Designing a Minibinder Against Cytochrome C

The target is cytochrome C from Acidobacteriota: MCKRFAGAALIAGVLVLASTSYSSPPAGDAAAGKDVFLKKCKTCHGENGQGNEGMANLLKTKIAPFDSDEVQGKSDADIKVIIVEGKGKMKPVKDISDSDINNVIAYVRTFKKK

The starting binder is: SEEERRRQLRHFREMIKSSDIEQLIMLLAILLEKGDAERAELVREIYNDAMAALLAKAAEQGAAEEVARTVEKLRKKYEEFLERVKRERAAAQ

Predicted complex (target, then binder):
């Protein structure tokens, strides 16, 4: 009949507990996020999140304002990936904790229009 | 275009004045790695001003030895940028 998967499927694979901390993190603290932003992000994004036109021109790229649909339409996870890994002309942000990433994202959300 | 370059240079000079050592290193790293070779003259002027400011602030704060390796890496990145500009201009003939 069939050979059965005698050699392959019998792994009594114990459940790996690797997913123990995959819940969404708490909402960040926007005030703390502003402090992190001013130190690590304002060079390119501008003091008020408007996008630094000088940097955009120098790099021949577009730096979307934080109040734009382009920025606000990204999920928190997508923004975190951009911060950690970089994207295009944006370099990965160094020496930033997961907590401070969440705080910066919370700060970016304060630019969302009503 | 020359007017726009001067305007942008004034903007960067003000930003450099208000930047600390870490912000100047970040500016230089982005400028030299991601800067457009078509804007090579602007990149050169910003590099000169930002590097001078970085060295001055490091000396002022007693951090000159602390940043020395980073400064050398930035100088090497500037040399690499200039070679990229040469290659792109040669290819455009």
């Amino acid at each position: 009949m069939c050979k059965r998967f005698a050699g392959a499927a019998l792994i009594a694979g114990v459940l790996v507990l690797a997913s123990t901390s995959y819940s969404s993190p708490p909402a960040g603290d926007a005030a703390a996020g502003k402090d992190v932003f001013l130190k690590k992000c304002k060079t390119c994004h501008g003091e008020n999140g408007q996008g630094n036109e000088g940097m955009a021109n120098l790099l021949k790229t577009k730096i979307a304002p934080f109040d734009s649909d382009e920025v606000q339409g990204k999920s928190d996870a997508d923004i975190k990936v951009i911060i950690v890994e970089g994207k295009g002309k944006m370099k990965p942000v160094k020496d930033i904790s997961d907590s401070d990433i969440n705080n910066v994202i919370a700060y970016v959300r304060t630019f969302k229009k009503k | 275009s020359e007017e726009e370059r001067r305007r942008q240079l004034r903007h960067f000079r003000e930003m450099i004045k208000s930047s600390d050592i870490e912000q100047l290193i970040m500016l230089l790293a982005i400028l030299l790695e991601k800067g457009d070779a078509e804007r090579a003259e602007l990149v050169r002027e910003i590099y000169n001003d930002a590097m001078a400011a970085l060295l001055a602030k490091a000396a002022e704060q007693g951090a000159a030895e602390e940043v020395a390796r980073t400064v050398e890496k930035l100088r090497k990145k500037y040399e690499e940028f200039l070679e990229r500009v040469k290659r792109e201009r040669a290819a455009a003939q």

All structures and binding outcomes here are computational predictions, and none has been measured.

Step 1. We mutate the binder's Glu38 to Asp, and predicted binding is stronger. The starting design has no reliable placement on the target, whereas loop residue Asp38 now forms a salt bridge with target Lys60. Both side chains are acidic, so the shorter one may simply position its charge better. This becomes the reference, our best design so far.

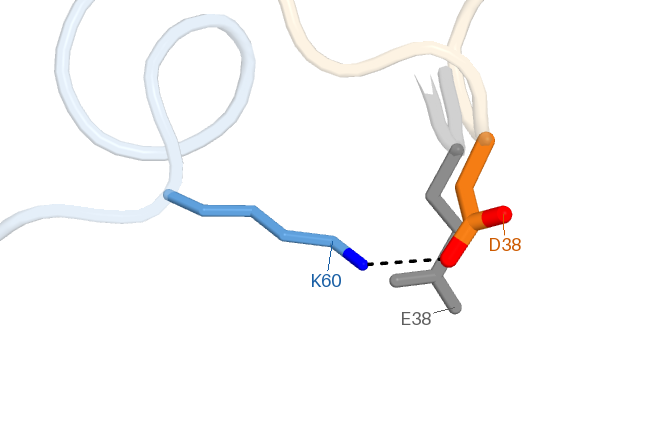
Glu38 to Asp near target Lys60, with the old side chain gray, the new one orange and target residues blue. In every panel, a dashed line is a polar contact in that particular model; the text counts only contacts that most of the models share.

Step 2. With Gln23 to Glu and Lys34 to Ala, both in binder helix 2, predicted binding is about the same. Position 23 trades a hydrogen bond to the backbone of target Leu38 for a salt bridge with target Lys42. Position 34 gives up its contacts with target Lys89 and only grazes target Leu59. Binder Gln8 and Glu33 also lose polar contacts, so gains and losses may cancel. The reference stays.

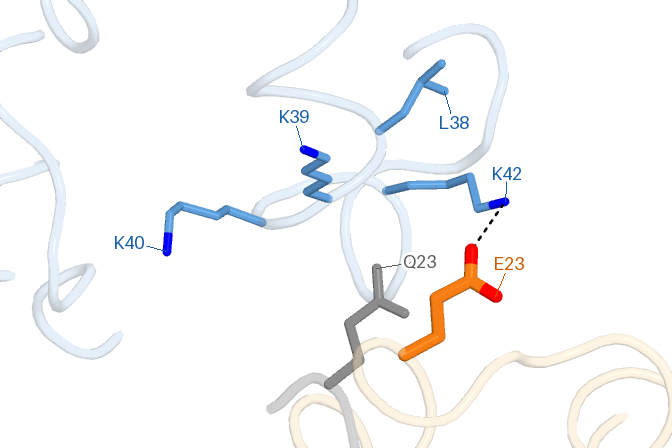
Gln23 to Glu, with target Leu38, Lys39, Lys40 and Kys42's neighbor positions simplified to Lys42.

Step 3. Changing the binder's Arg39 to Asn weakens predicted binding. In the reference, this loop arginine hydrogen-bonds to target Asn57 and rests against Leu58, despite the like charge of target Lys60 nearby. The variant cannot be placed with confidence, perhaps because asparagine lacks the reach. We drop it.

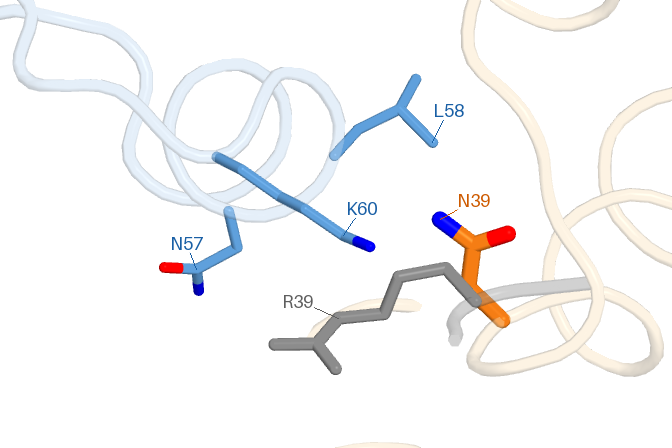
Arg39 to Asn, with target Asn57, Leu58 and Lys60.

Step 4. Next come Leu27 to Tyr and Ala29 to Arg in binder helix 2, and predicted binding is weaker. Leu27 lay against target Met55 and Ala29 brushed target Lys91; now the pose is uncertain. Tyrosine may crowd the methionine, or arginine may repel the lysine. Neither mutation is kept.

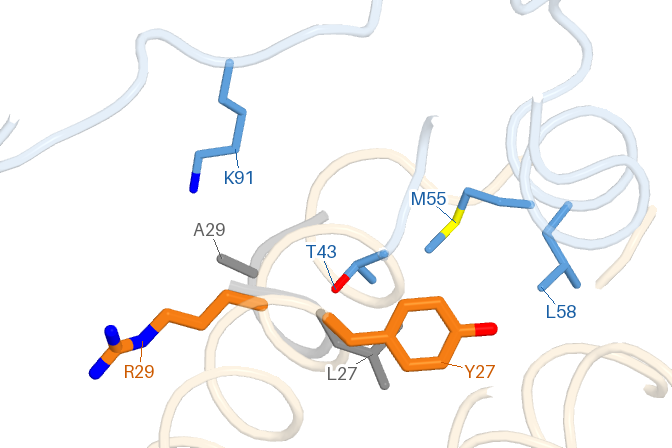
Leu27 to Tyr and Ala29 to Arg, with target Thr43, Met55, Leu58 and Lys91.

Step 5. Ile46 to Glu, in binder helix 3, makes predicted binding much weaker. Ile46 only skims target Leu58, yet the variant has no dependable pose. So light a contact hardly explains the loss, though a charge may disturb a hydrophobic patch or the binder's own core. Ile46 stays.

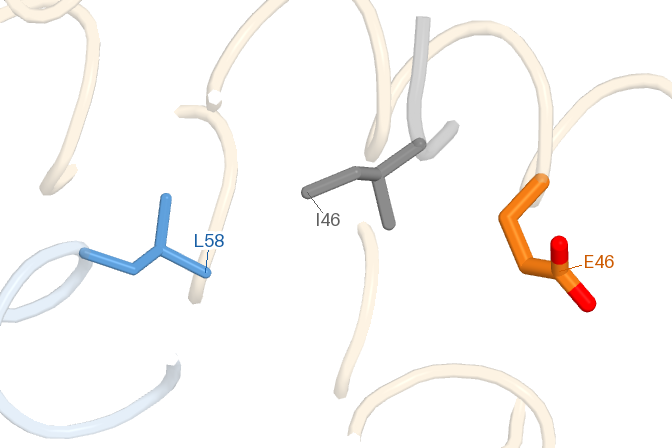
Ile46 to Glu, laid onto the earlier design's pose, with target Leu58.

Step 6. We mutate the binder's Arg39 to Glu, and predicted binding barely moves. Glutamate preserves the contacts with target Asn57 and Leu58 and adds a salt bridge with Lys60. But binder Asp36 and Asp38 lose their bridges to that lysine, suggesting that the acids compete for it. The reference stands.

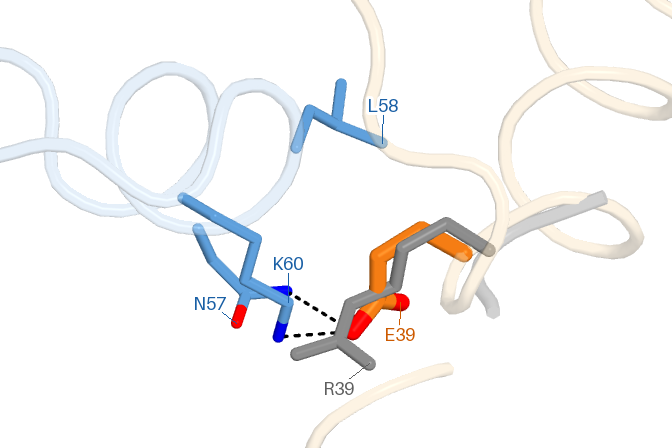
Arg39 to Glu, with target Asn57, Leu58 and Lys60.

Step 7. After Met15 to Trp in binder helix 1 and Asp36 to Gln in the loop, predicted binding is far weaker. Met15 touched target Thr43, and Asp36 paired with target Lys60. No convincing pose remains, and either the added bulk or the lost charge could be responsible. We discard both.

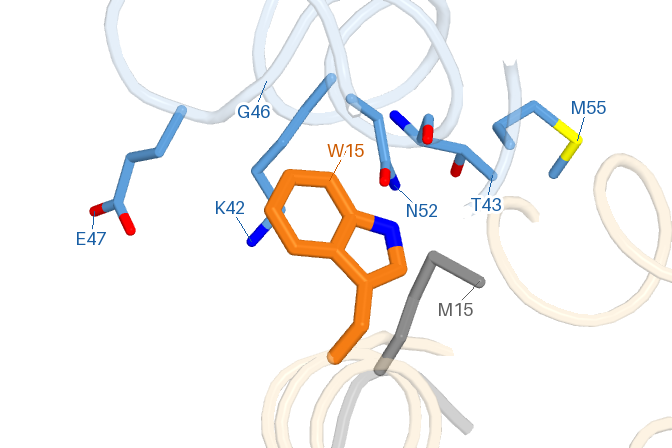
Met15 to Trp, with target residues including Lys42, Thr43, Asn52 and Met55.

Step 8. The binder's Gln23 to Tyr and Arg39 to His together give much weaker predicted binding. The old residues hydrogen-bonded to the target's Leu38 backbone and Asn57, respectively, and the variant has no clear placement. Rigid rings may stand in poorly for flexible polar chains, although we cannot separate the two effects. The reference holds.

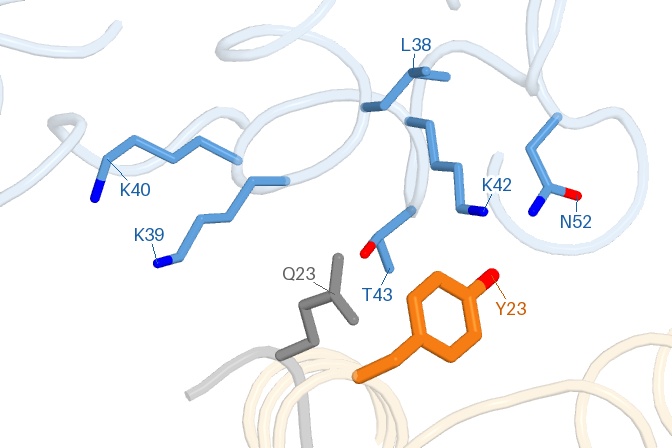
Gln23 to Tyr, with target residues including Leu38, Lys39, Lys40 and Lys42.

Step 9. Now we mutate the binder's Ala29 to Asp and Arg39 to Lys, and predicted binding strengthens. Asp29 turns a glancing contact with target Lys91 into a salt bridge. Binder Lys39 lies against target Asn57 and Leu58, without arginine's hydrogen bond or its close approach to Lys60. Better charge matching plausibly outweighs the costs: binder Gln8 loses its bond to Asn57, and binder Lys77 nears Lys91. Both mutations enter the reference and share the credit.

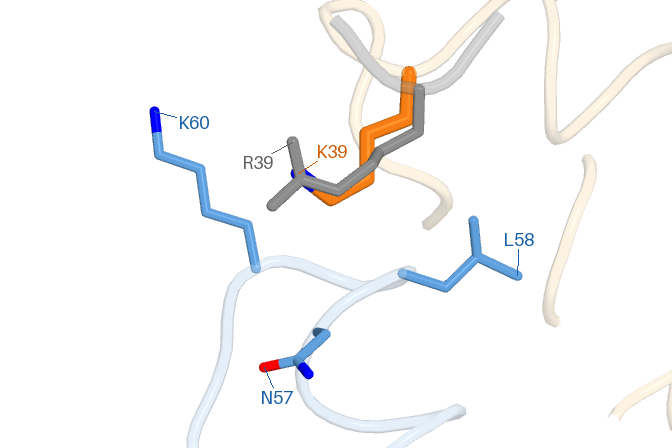
Arg39 to Lys, with target Asn57, Leu58 and Lys60.

Step 10. With the binder's Phe12 to Ile and Leu27 to Gln, predicted binding is far weaker. Phe12, in helix 1, covered target Gly54, Met55 and Leu58, while Leu27 met target Thr43 and Met55. The pose becomes unreliable, probably because a smaller residue and a polar one together cover this hydrophobic patch poorly. Neither is retained.

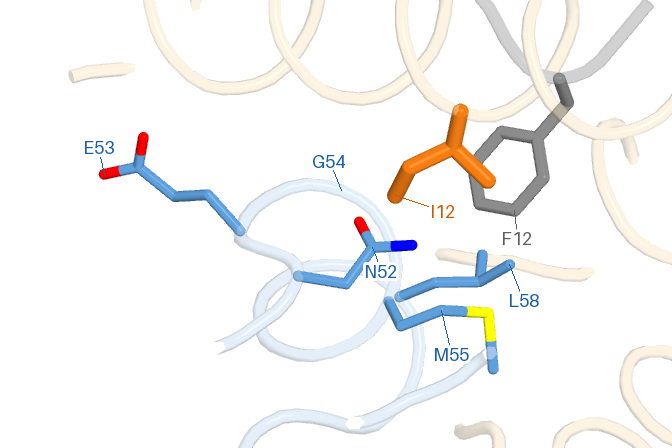
Phe12 to Ile, laid onto the earlier design's pose, with target residues including Gly54, Met55 and Leu58.

Step 11. Leu31 to Met and Lys34 to Phe, in binder helix 2, make predicted binding much stronger. Met31 sits against target Leu58, as leucine did. Phe34 still contacts target Lys89 and Lys91, though the backbone hydrogen bond to Lys89 goes, as does binder Leu27's contact with target Thr43. These contacts alone don't explain the gain. A ring may suit the lysines' hydrocarbon stems while removing a like charge, and methionine may fit more snugly. The pair joins the reference.

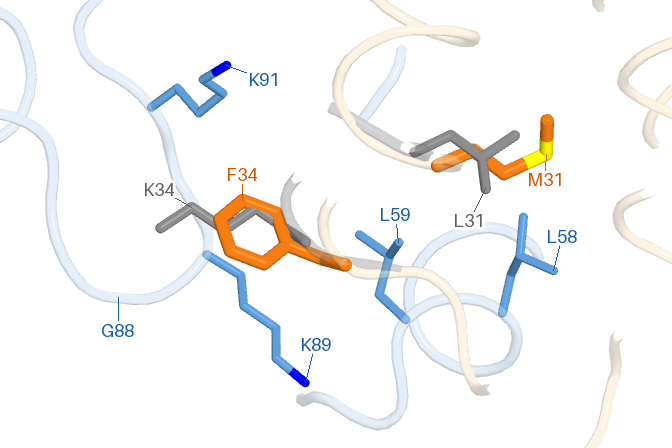
Leu31 to Met and Lys34 to Phe, with target Leu58, Leu59, Gly88, Lys89 and Lys91.

Step 12. We mutate Met26 to Gln in binder helix 2 and Lys76 to Ala in helix 4, and predicted binding is essentially unchanged. Position 26 swaps packing against target Lys40 for hydrogen bonds to that residue's backbone and to target Thr43. Position 76 has no lasting target contact either way. We keep the reference.

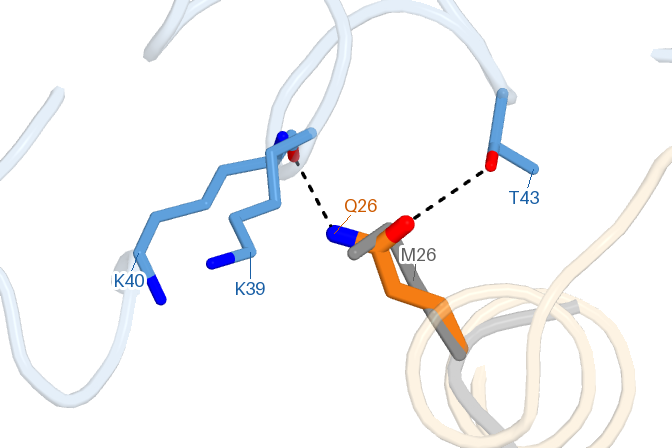
Met26 to Gln, with target Lys39, Lys40 and Thr43.

Step 13. On its own, the binder's Met26 to Gln leaves predicted binding about level. The same hydrogen bonds form with target Lys40 and Thr43, perhaps only repaying the lost packing and the cost of shedding water. Lys76 to Ala therefore seems to have mattered little. Met26 stays.

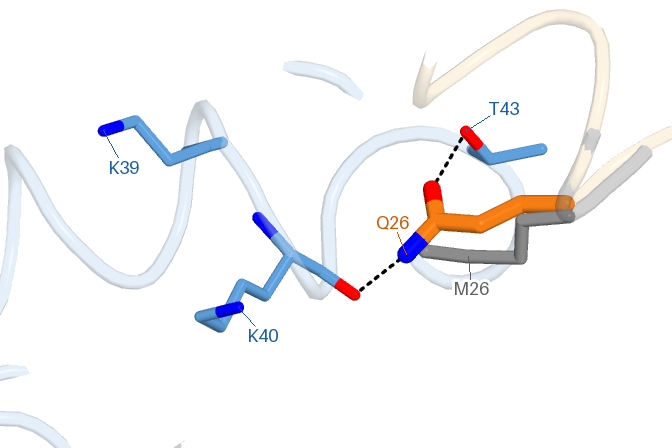
Met26 to Gln, with target Lys39, Lys40 and Thr43.

Step 14. Combining Gln8 to Leu, in binder helix 1, with Met26 to Gln yields similar predicted binding. Leu8 settles against target Asn57, which Gln8 scarcely reached, and Gln26 makes its hydrogen bonds while also packing against target Lys40. Binder Glu4 gains a hydrogen bond to Asn57 as binder Lys39 loses touch with it, apparently an even exchange. Nothing is carried forward.

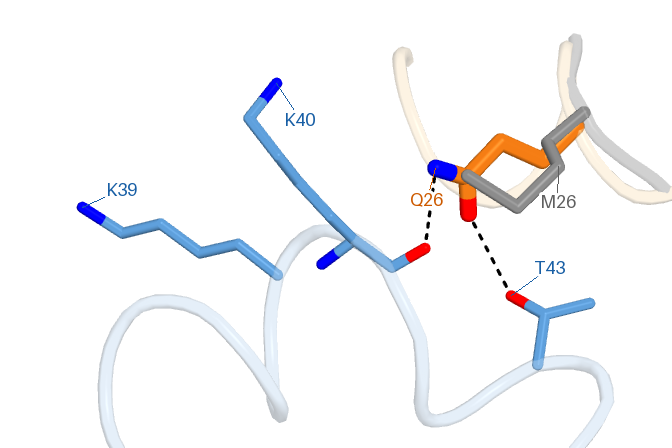
Met26 to Gln, with target Lys39, Lys40 and Thr43.

Step 15. For the binder's Ser18 to Asp and Asp20 to Asn, predicted binding is weaker. Position 18, in helix 1, makes no consistent target contact before or after. Loop residue Asp20 loses its salt bridge with target Lys39 on becoming neutral, which is the likelier cause. We set both aside.

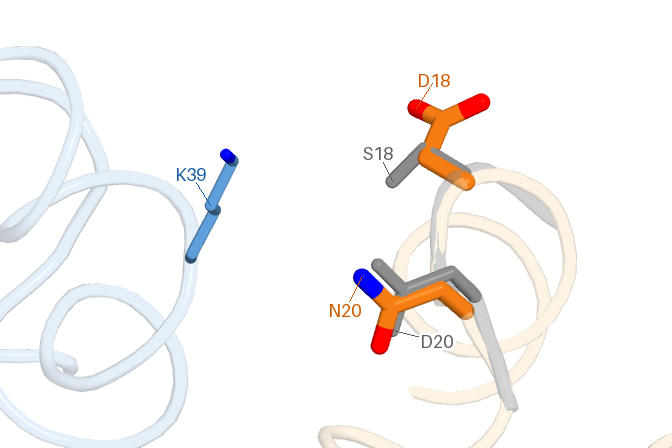
Ser18 to Asp and Asp20 to Asn, with target Lys39.

Step 16. Asp20 to Asn with Glu22 to Ala, in binder helix 2, weakens predicted binding. Both acids paired with target Lys39, and Glu22 also with target Lys40. Neither replacement holds a contact, which suggests that these lysines favor negative partners. The reference remains.

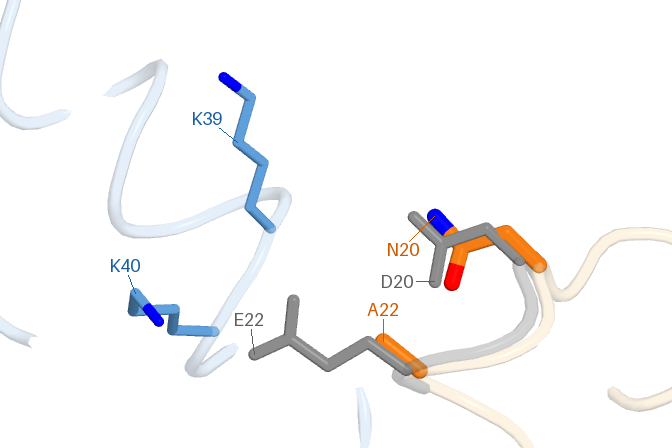
Asp20 to Asn and Glu22 to Ala, with target Lys39 and Lys40.

Step 17. Mutating the binder's Gln8 to Met and Met26 to Gln makes little difference to predicted binding. Met8 reaches target Asn57 and Leu58, and Gln26 again bonds to target Lys40 and Thr43. The extra contacts bring no clear benefit, so neither mutation is adopted.

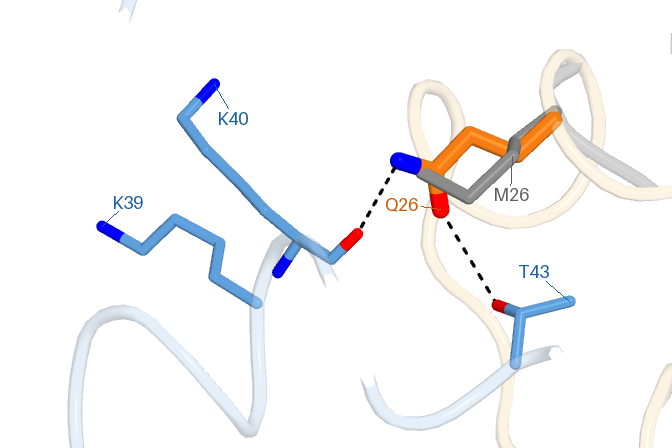
Met26 to Gln, with target Lys39, Lys40 and Thr43.

The best design is the reference from step 11, carrying Ala29 to Asp, Leu31 to Met, Lys34 to Phe, Glu38 to Asp and Arg39 to Lys. Its interface is confidently modelled, and its predicted binding is far stronger than at the start.

Its sequence is: SEEERRRQLRHFREMIKSSDIEQLIMLLDIMLEFGDADKAELVREIYNDAMAALLAKAAEQGAAEEVARTVEKLRKKYEEFLERVKRERAAAQ

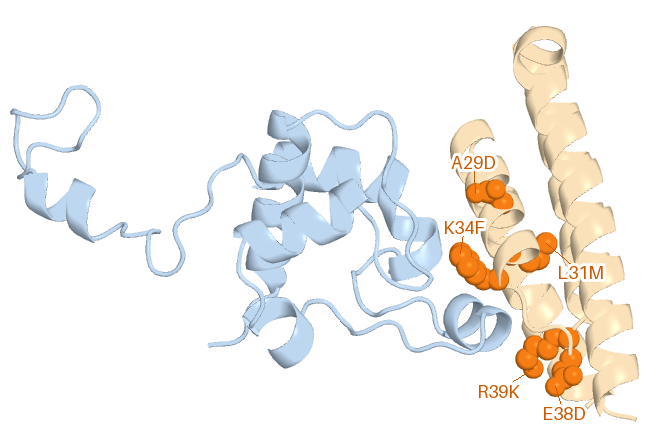
The whole final complex, with the target pale blue, the binder pale orange and side chains that differ from the start as orange spheres.

So what does this target want? The predictions favor hydrophobic cover for its Met55, Leu58 and Leu59, supplied by binder Phe12, Leu27, Ile30, Met31, Leu42 and Ile46. They favor acids facing its lysines: binder Asp20 and Glu22 at target Lys39 and Lys40, and binder Asp29 and Glu33 at target Lys91. Binder Phe34 adds a ring against target Lys89 and Lys91, while binder His11, Gln23 and Asp36 hydrogen-bond to target Asn52 and to the target's backbone.

In the binder's loop, position 39 appears to suit a long, flexible side chain, and Asp is favored at 38, although its salt bridge is absent from the final model. Binder positions 8 and 26 tolerate the substitutions tried, without gain. The predictions argue against putting polar or charged residues in the hydrophobic patch and against neutralizing the acids at 20 and 22. Large rings at 15, 23 and 27 also look risky, though each was tried only alongside another mutation.